# Mutating a nanobody against a Pseudomonas DUF4440 protein

The starting design is a 113-residue nanobody (VHH), and the model cannot settle on where it sits on its target, a DUF4440 domain-containing protein from Pseudomonas. All structures and binding effects described here are computed, not measured, and may be mistaken.

Target sequence: MDHLTQAMLHKDIAQLQALTADNLTYGHSSGKIQNKQEFIADIETGRSGFKTLEMQKQTIIMNGDTALVRNHFSAQAVNSGVEVPTEIENFQVWQKQKGKWLLIGRQAYKF

Starting nanobody: QVQLQESGGGLVQPGGSLRLSCAASGTTFSGNAMGWYRQAPGKERELVASIFLGTMKWYAESVEGRFTISRDNVKNTLYLQMNSLKPEDTAMYYCRDWDTDSWGQGTQVTVSS

Predicted starting complex, target first:
Amino acid sequence: MDHLTQAMLHKDIAQLQALTADNLTYGHSSGKIQNKQEFIADIETGRSGFKTLEMQKQTIIMNGDTALVRNHFSAQAVNSGVEVPTEIENFQVWQKQKGKWLLIGRQAYKF
Amino acid sequence: QVQLQESGGGLVQPGGSLRLSCAASGTTFSGNAMGWYRQAPGKERELVASIFLGTMKWYAESVEGRFTISRDNVKNTLYLQMNSLKPEDTAMYYCRDWDTDSWGQGTQVTVSS
Repeated sequence: MDHLTQAMLHKDIAQLQALTADNLTYGHSSGKIQNKQEFIADIETGRSGFKTLEMQKQTIIMNGDTALVRNHFSAQAVNSGVEVPTEIENFQVWQKQKGKWLLIGRQAYKF
Repeated sequence: QVQLQESGGGLVQPGGSLRLSCAASGTTFSGNAMGWYRQAPGKERELVASIFLGTMKWYAESVEGRFTISRDNVKNTLYLQMNSLKPEDTAMYYCRDWDTDSWGQGTQVTVSS
């Protein structure tokens, strides 16, 4: 339902560009860290994709121009055409820049 | 600038319900980061609920399961549905917009028999 989830699910590249900061770091549970261009390119080319995607049990802390979001990332991922059930923890940092909230960092992790 | 106007407060018996509204007006209102604070007499103002990007919700432990935050994008209005009210919920309730760093003037909620 949120704009980031919708943009990732539907491969809305323009929306992904608009929601992410130029200095984004996007960390995966594997330890791989992508910049903005790498993150968006993976979605655009289909190296990363989703048949379903839901953010569950969301919590958010607001502190001035910063928002800290924690949730459970539940998905049926489609990575280069291969469906992969994905259940991971997700931490996001958002920052208000020139009146817009942009994702500046995301880290996935598993227990 | 954004102006925030709360309404819907009042006197209610324990176990009752109230729905608070926060109407937003102004040329810069976006409403992407909003919340409700409350302040009881002699206490510090505390955050009780927030909503970010329309769907990312948070609640203080003391109100979780009883209060629901929501936003009507057409009316530019933030709501707080308060159910199963307790005397300890008695406070002045304030609307907060982090987008513009704005506060409303508050609406009083009093829960007593």

Residues are numbered sequentially along each chain, not by an antibody scheme. Every mutation is in the nanobody. Each mutant is made from and compared with the current lead, which at first is the starting design.

## 1. A33Y+K57S

A33Y+K57S is a poorer predicted binder than the starting design. It places a large aromatic ring in CDR1 and removes a positive charge from CDR2. Neither design has a reliable placement on the target, so contacts cannot explain the difference.

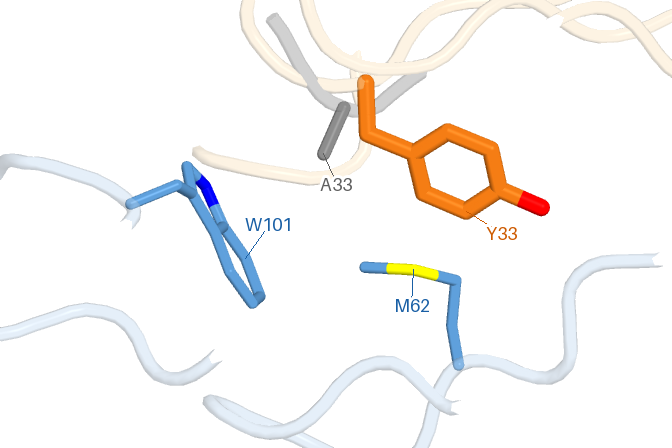
A33Y near target Met62 and Trp101, with the old side chain gray, the new one orange and target residues blue. In every panel, a dashed line is a polar contact in that particular model; the text goes by what most predictions agree on, which may be fewer bonds.

## 2. S50G+T100S

The calculation disfavors S50G+T100S. Both mutations trim small polar residues, removing a side chain in CDR2 and a methyl group in CDR3. The binding mode remains undefined, and the cost cannot be assigned to either position.

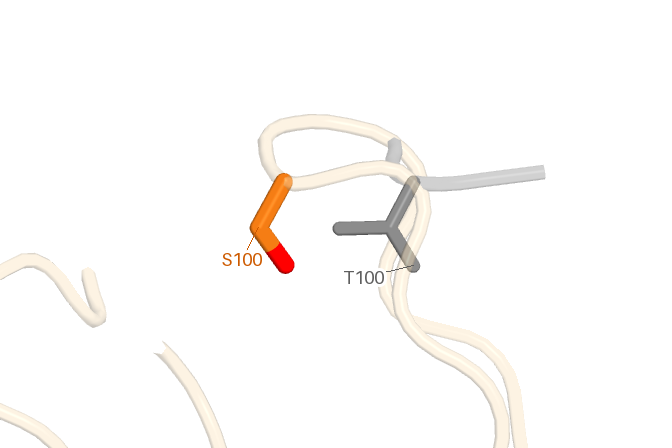
T100S, with no target residue close enough to be drawn.

## 3. M56Q

M56Q is computed to be unfavorable. It replaces a hydrophobic CDR2 side chain with a polar one of similar length. This may indicate a preference for nonpolar surface here, although there is no dependable complex to support the inference.

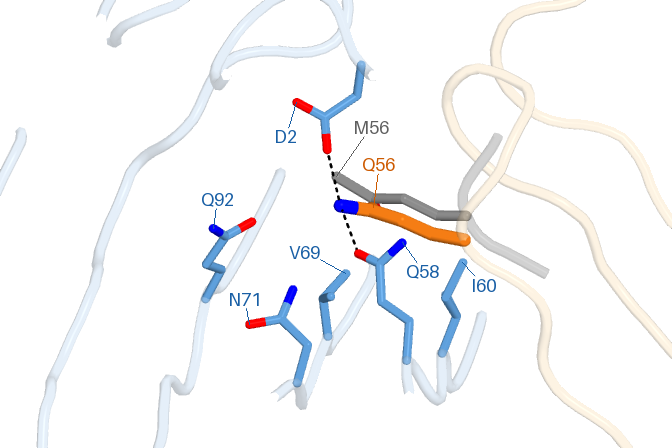
M56Q among target Asp2, Gln58, Ile60 and Val69.

## 4. N32G+T55V

With N32G+T55V, the nanobody is less likely to bind, by the model. CDR1 loses an amide, and CDR2 exchanges a hydroxyl for a methyl group. The mutant still has no settled position, leaving the cause unclear. The starting design remains the current lead.

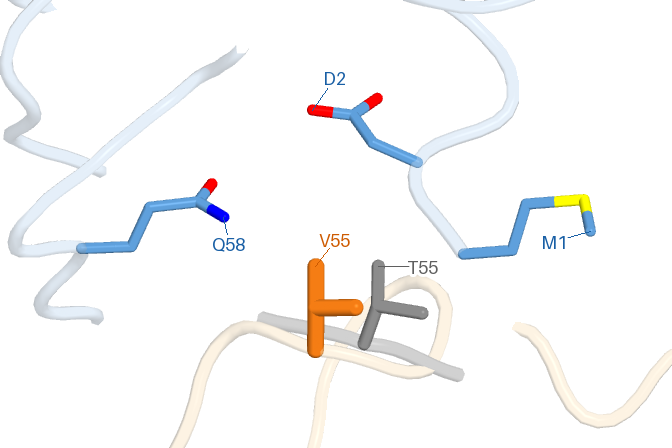
T55V beside target Met1, Asp2 and Gln58.

## 5. S50G+W58F

S50G+W58F is a far better predicted binder and becomes the current lead. A defined complex now appears. In CDR2, the nanobody's Phe58 lies against Ile60 and Met62, hydrophobic strand residues of the target that suit a nonpolar ring. Nearby, its Phe52 meets the same pair along with target Ala67, Val69, Trp94 and Trp101.

Gly50 has no consistent contact with the target, but losing a side chain could give its neighbors room. S50G was also present in the disfavored mutant 2, whereas W58F is not tested alone, so the gain belongs to the pair.

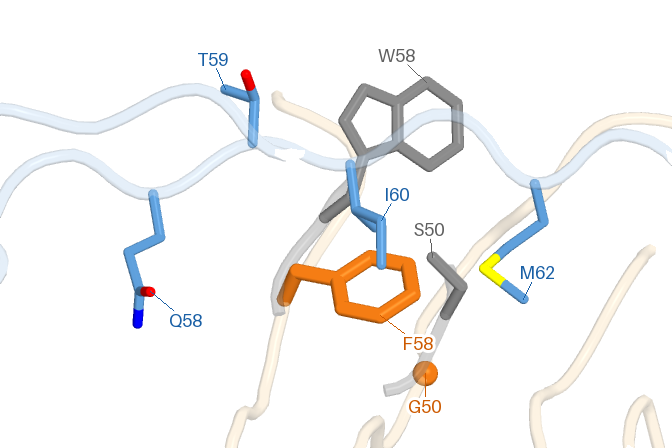
W58F and S50G with target Gln58, Thr59, Ile60 and Met62.

## 6. F58V

F58V is disfavored by the calculation. Valine keeps the contact with target Ile60 and picks up Thr59, but loses Met62. Hydrophobicity alone seems insufficient, perhaps because a short, branched side chain cannot span the surface that the phenyl ring covers.

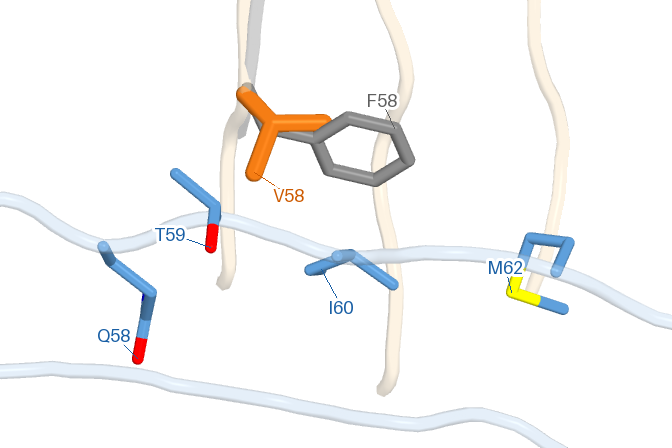
F58V alongside target Thr59, Ile60 and Met62.

## 7. F58L+W98L

F58L+W98L makes a much poorer predicted binder, and the model can no longer place it reliably. In the current lead, both nanobody rings rest on target Met62, and Trp98 in CDR3 also forms a backbone hydrogen bond to target Lys96. Two leucines may cover Met62 too poorly, though their separate effects are unknown.

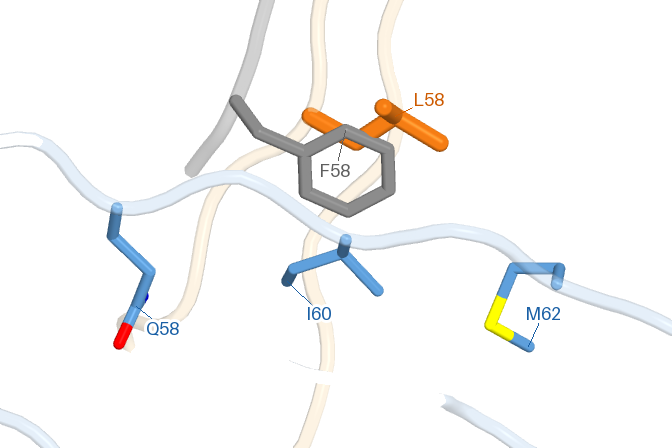
F58L near target Gln58, Ile60 and Met62.

## 8. F52S+F58T

F52S+F58T is computed to be strongly unfavorable. Small hydroxyl-bearing residues replace the two CDR2 rings that cover target Ile60 and Met62, and no stable binding mode remains. The likely reason is that they offer little nonpolar surface to this hydrophobic patch.

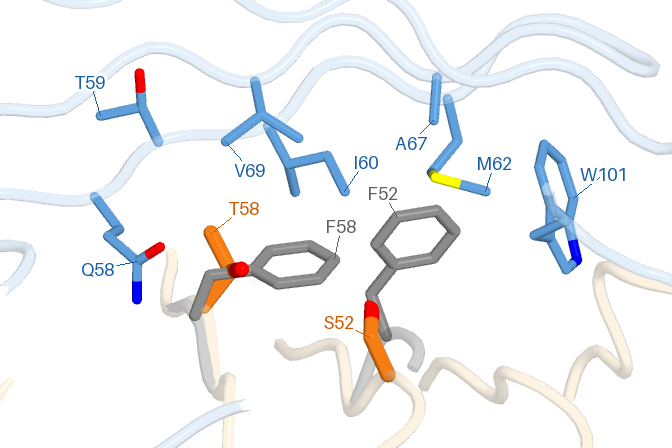
F52S+F58T laid onto the earlier design's pose, with target Ile60, Met62, Ala67, Val69 and Trp101.

## 9. L53Y

By the model, L53Y leaves the nanobody less likely to bind. The original CDR2 leucine contacts target Trp94. Tyrosine keeps that contact, reaches target Trp101 and hydrogen-bonds to its backbone, while the nanobody's Trp98 also gains a contact with that tryptophan.

However, the nanobody's Ala33 loses target Trp101, and its Asp99 loses a backbone hydrogen bond to target Lys96. The larger ring may disturb the surrounding fit by more than its new interactions repay.

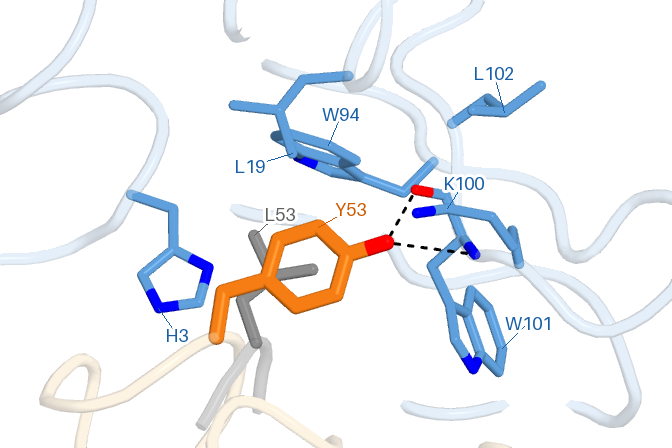
L53Y with target residues including His3, Trp94 and Trp101.

## 10. F52W

The calculation strongly disfavors F52W. The nanobody's Phe52 is surrounded by target Ile60, Met62, Ala67, Val69, Trp94 and Trp101, and with tryptophan the complex becomes undefined. An indole is still aromatic and largely hydrophobic, but is probably too bulky for this site.

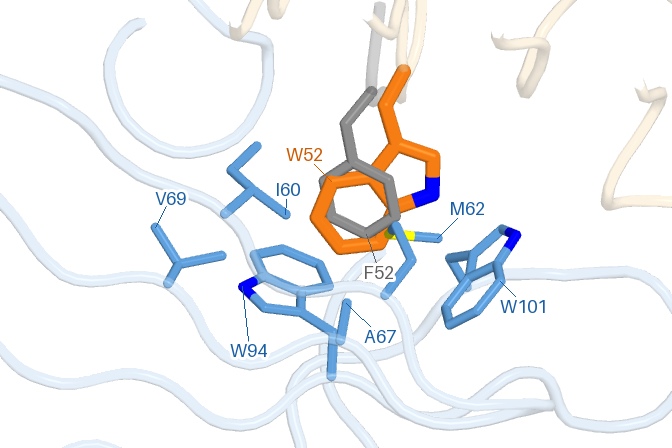
F52W among target Ile60, Met62, Ala67, Val69, Trp94 and Trp101.

## 11. M56W

M56W is computed to be favorable and is carried forward with S50G+W58F as the current lead. Methionine at this CDR2 position contacts target Asp2, Gln58 and Val69. Tryptophan retains these, extends to target Met55 and Ile60, and adds a hydrogen bond to Asp2.

An indole offers both a broad nonpolar face and an NH donor, which plausibly suits a site where hydrophobic strand residues meet polar loop residues. The gain comes despite the loss of the backbone hydrogen bond between nanobody Asp99 and target Lys96.

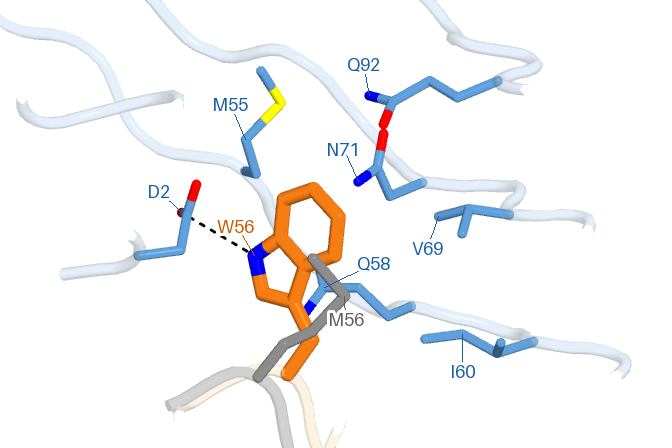
M56W with target Asp2, Met55, Gln58, Ile60 and Val69.

## 12. F58Y

F58Y yields a far poorer predicted binder, although it adds only a hydroxyl. The ring now contacts target Thr59 and Ile60 instead of Ile60 and Met62, and the nanobody's Trp56 loses Ile60. Accommodating the polar group may shift the ring and disrupt its neighbor's packing.

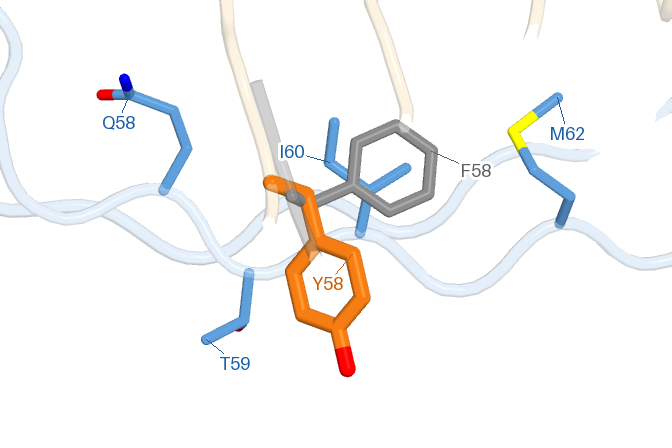
F58Y beside target Thr59, Ile60 and Met62.

## 13. F58A

F58A makes binding much less likely, by the model. Alanine still touches target Ile60 but not Met62, and the nanobody's Trp56 again loses Ile60. This suggests that the phenyl ring both covers the target strand and helps position the nearby tryptophan.

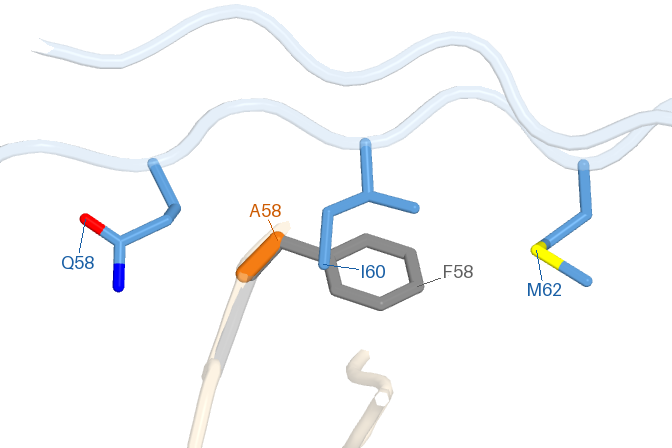
F58A near target Gln58, Ile60 and Met62.

## 14. F52Y

F52Y is strongly disfavored by the calculation, and the nanobody loses its defined placement. The hydrophobic target residues around the original ring probably leave little room for a hydroxyl and offer no good hydrogen-bond partner for it.

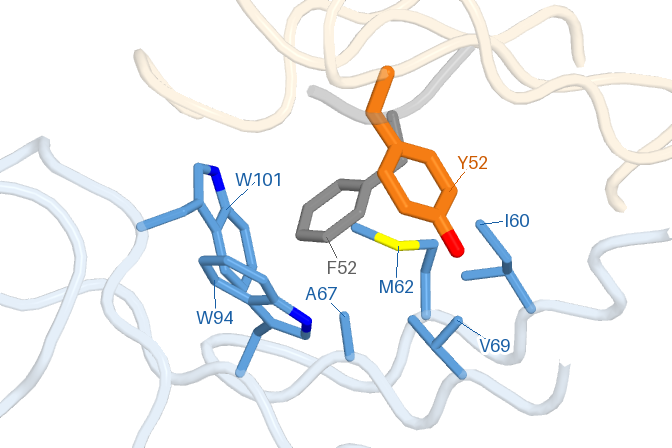
F52Y laid onto the earlier design's pose, with target Ile60, Met62, Ala67, Val69, Trp94 and Trp101.

## 15. F58A+D99I

F58A+D99I is a poorer predicted binder than the current lead, though the drop is smaller than for F58A alone. Ala58 contacts target Thr59 and Ile60 but not Met62. In CDR3, Ile99 gives up the aspartate's hydrogen bond to target Trp101 and forms a backbone hydrogen bond to target Lys96.

The nanobody's Leu53, Thr55 and Trp98 gain hydrogen bonds involving backbone atoms, to target His3, Met1 and Trp101 respectively. Meanwhile its Ala33 loses target Trp101 and its Phe52 loses Met62. D99I appears to compensate in part through this rearrangement, but is not tested by itself.

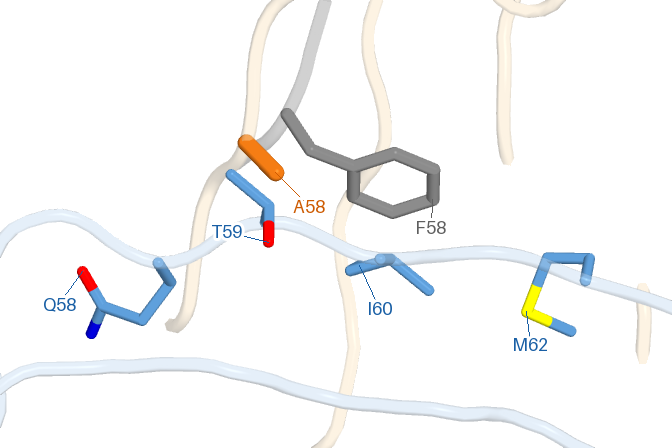
F58A with target Gln58, Thr59, Ile60 and Met62.

## 16. F58V

F58V, now in the presence of Trp56, is computed to be strongly unfavorable. As in mutant 6, valine trades target Met62 for Thr59 and keeps Ile60. This time the nanobody's Ala33 also loses target Trp101, suggesting that the disturbance reaches CDR1.

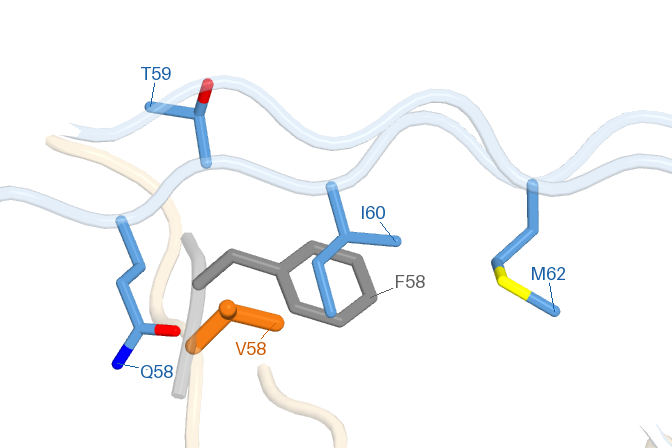
F58V next to target Gln58, Thr59, Ile60 and Met62.

## 17. F52L

With F52L, the model finds the nanobody far less likely to bind and gives it no dependable position. Leucine preserves hydrophobicity but is smaller and not flat. It probably cannot fill the space that phenylalanine occupies between the target's aliphatic side chains and tryptophans.

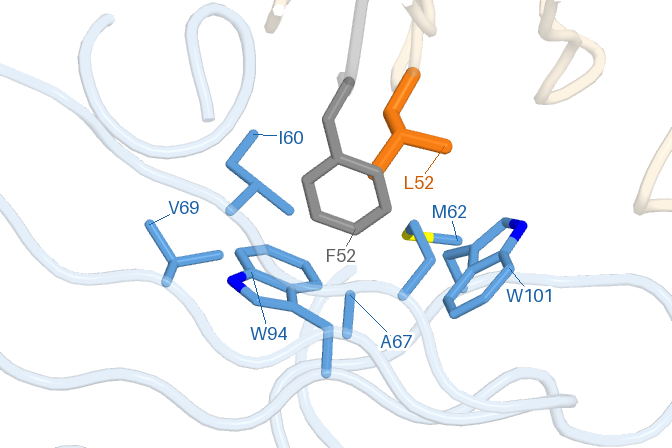
F52L among target Ile60, Met62, Ala67, Val69, Trp94 and Trp101.

## 18. L53D

The calculation weighs heavily against L53D, and the binding mode becomes uncertain. A carboxylate replaces the leucine that rests on target Trp94. Shielding a charge from water against an aromatic face is generally costly, which may account for the result.

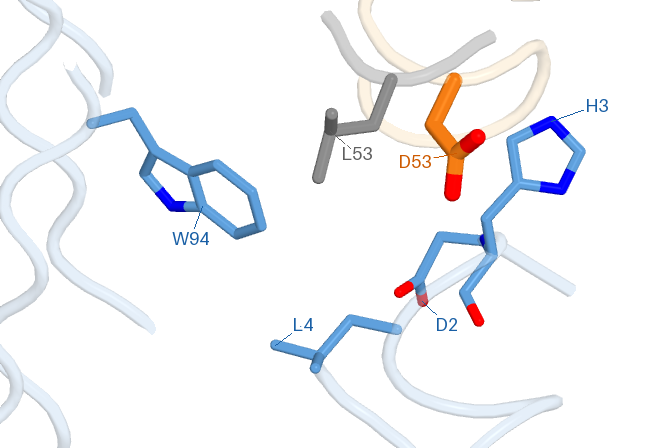
L53D laid onto the earlier design's pose, with target Asp2, His3, Leu4 and Trp94.

## 19. F52Y+T55P

F52Y+T55P is a much poorer predicted binder, with no reliable placement. Proline cannot donate a hydrogen bond to the backbone of target Asp2 as the nanobody's Thr55 can, and it constrains CDR2. Because F52Y alone is already strongly disfavored, the result says little about proline except that it provides no rescue.

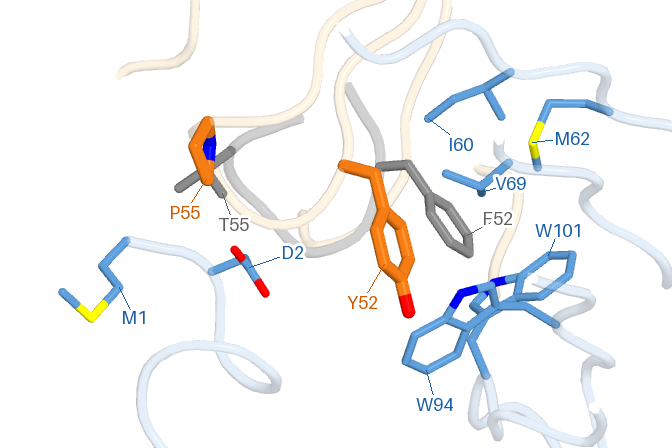
F52Y+T55P laid onto the earlier design's pose, with target residues including Met1, Asp2, Ile60, Met62 and Trp94.

## The resulting design and the target's preferences

The best design is mutant 11, which carries S50G+M56W+W58F. It is a far better predicted binder than the starting nanobody, although its modelled interface is only moderately confident.

Final nanobody: QVQLQESGGGLVQPGGSLRLSCAASGTTFSGNAMGWYRQAPGKERELVAGIFLGTWKFYAESVEGRFTISRDNVKNTLYLQMNSLKPEDTAMYYCRDWDTDSWGQGTQVTVSS

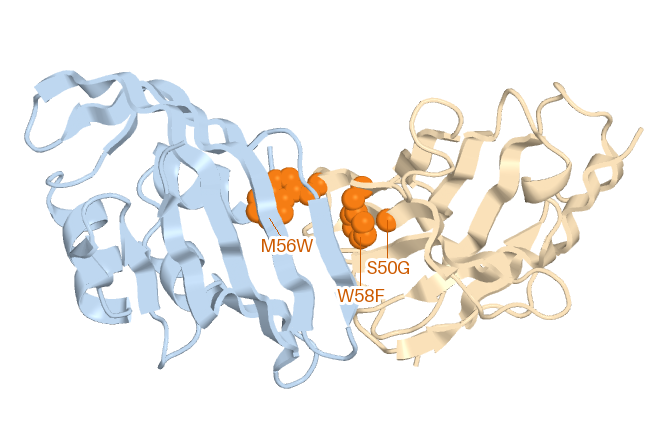
The whole final complex, with the target pale blue, the nanobody pale orange and the side chains that differ from the start as orange spheres.

The predictions favor a nanobody whose CDR2 covers the hydrophobic strand surface formed by target Ile60, Met62, Ala67, Val69, Trp94 and Trp101. At nanobody position 52 they favor phenylalanine, since larger, smaller and more polar replacements all lose the defined complex. They also favor phenylalanine at 58, where it spans target Ile60 and Met62, in a background with Gly50. Position 56 does best with tryptophan, which combines broad packing with a hydrogen bond to target Asp2. At 53, the moderately sized, nonpolar leucine is preferred against target Trp94.

Other modelled contacts are less well tested. The nanobody's Ala33 and Asp99 meet target Trp101, its Thr55 hydrogen-bonds to the backbone of Asp2, and its Trp98 contacts Met62 and Lys96. The nanobody's Asp101 forms a salt bridge with target Lys96 but also lies near the like charge of target Asp65.

The calculations argue against adding a hydroxyl to either phenylalanine, shrinking either one, enlarging the ring at 52, or placing a charge or a bulky tyrosine at 53. They favor side chains that fit this hydrophobic surface closely while leaving neighboring contacts intact.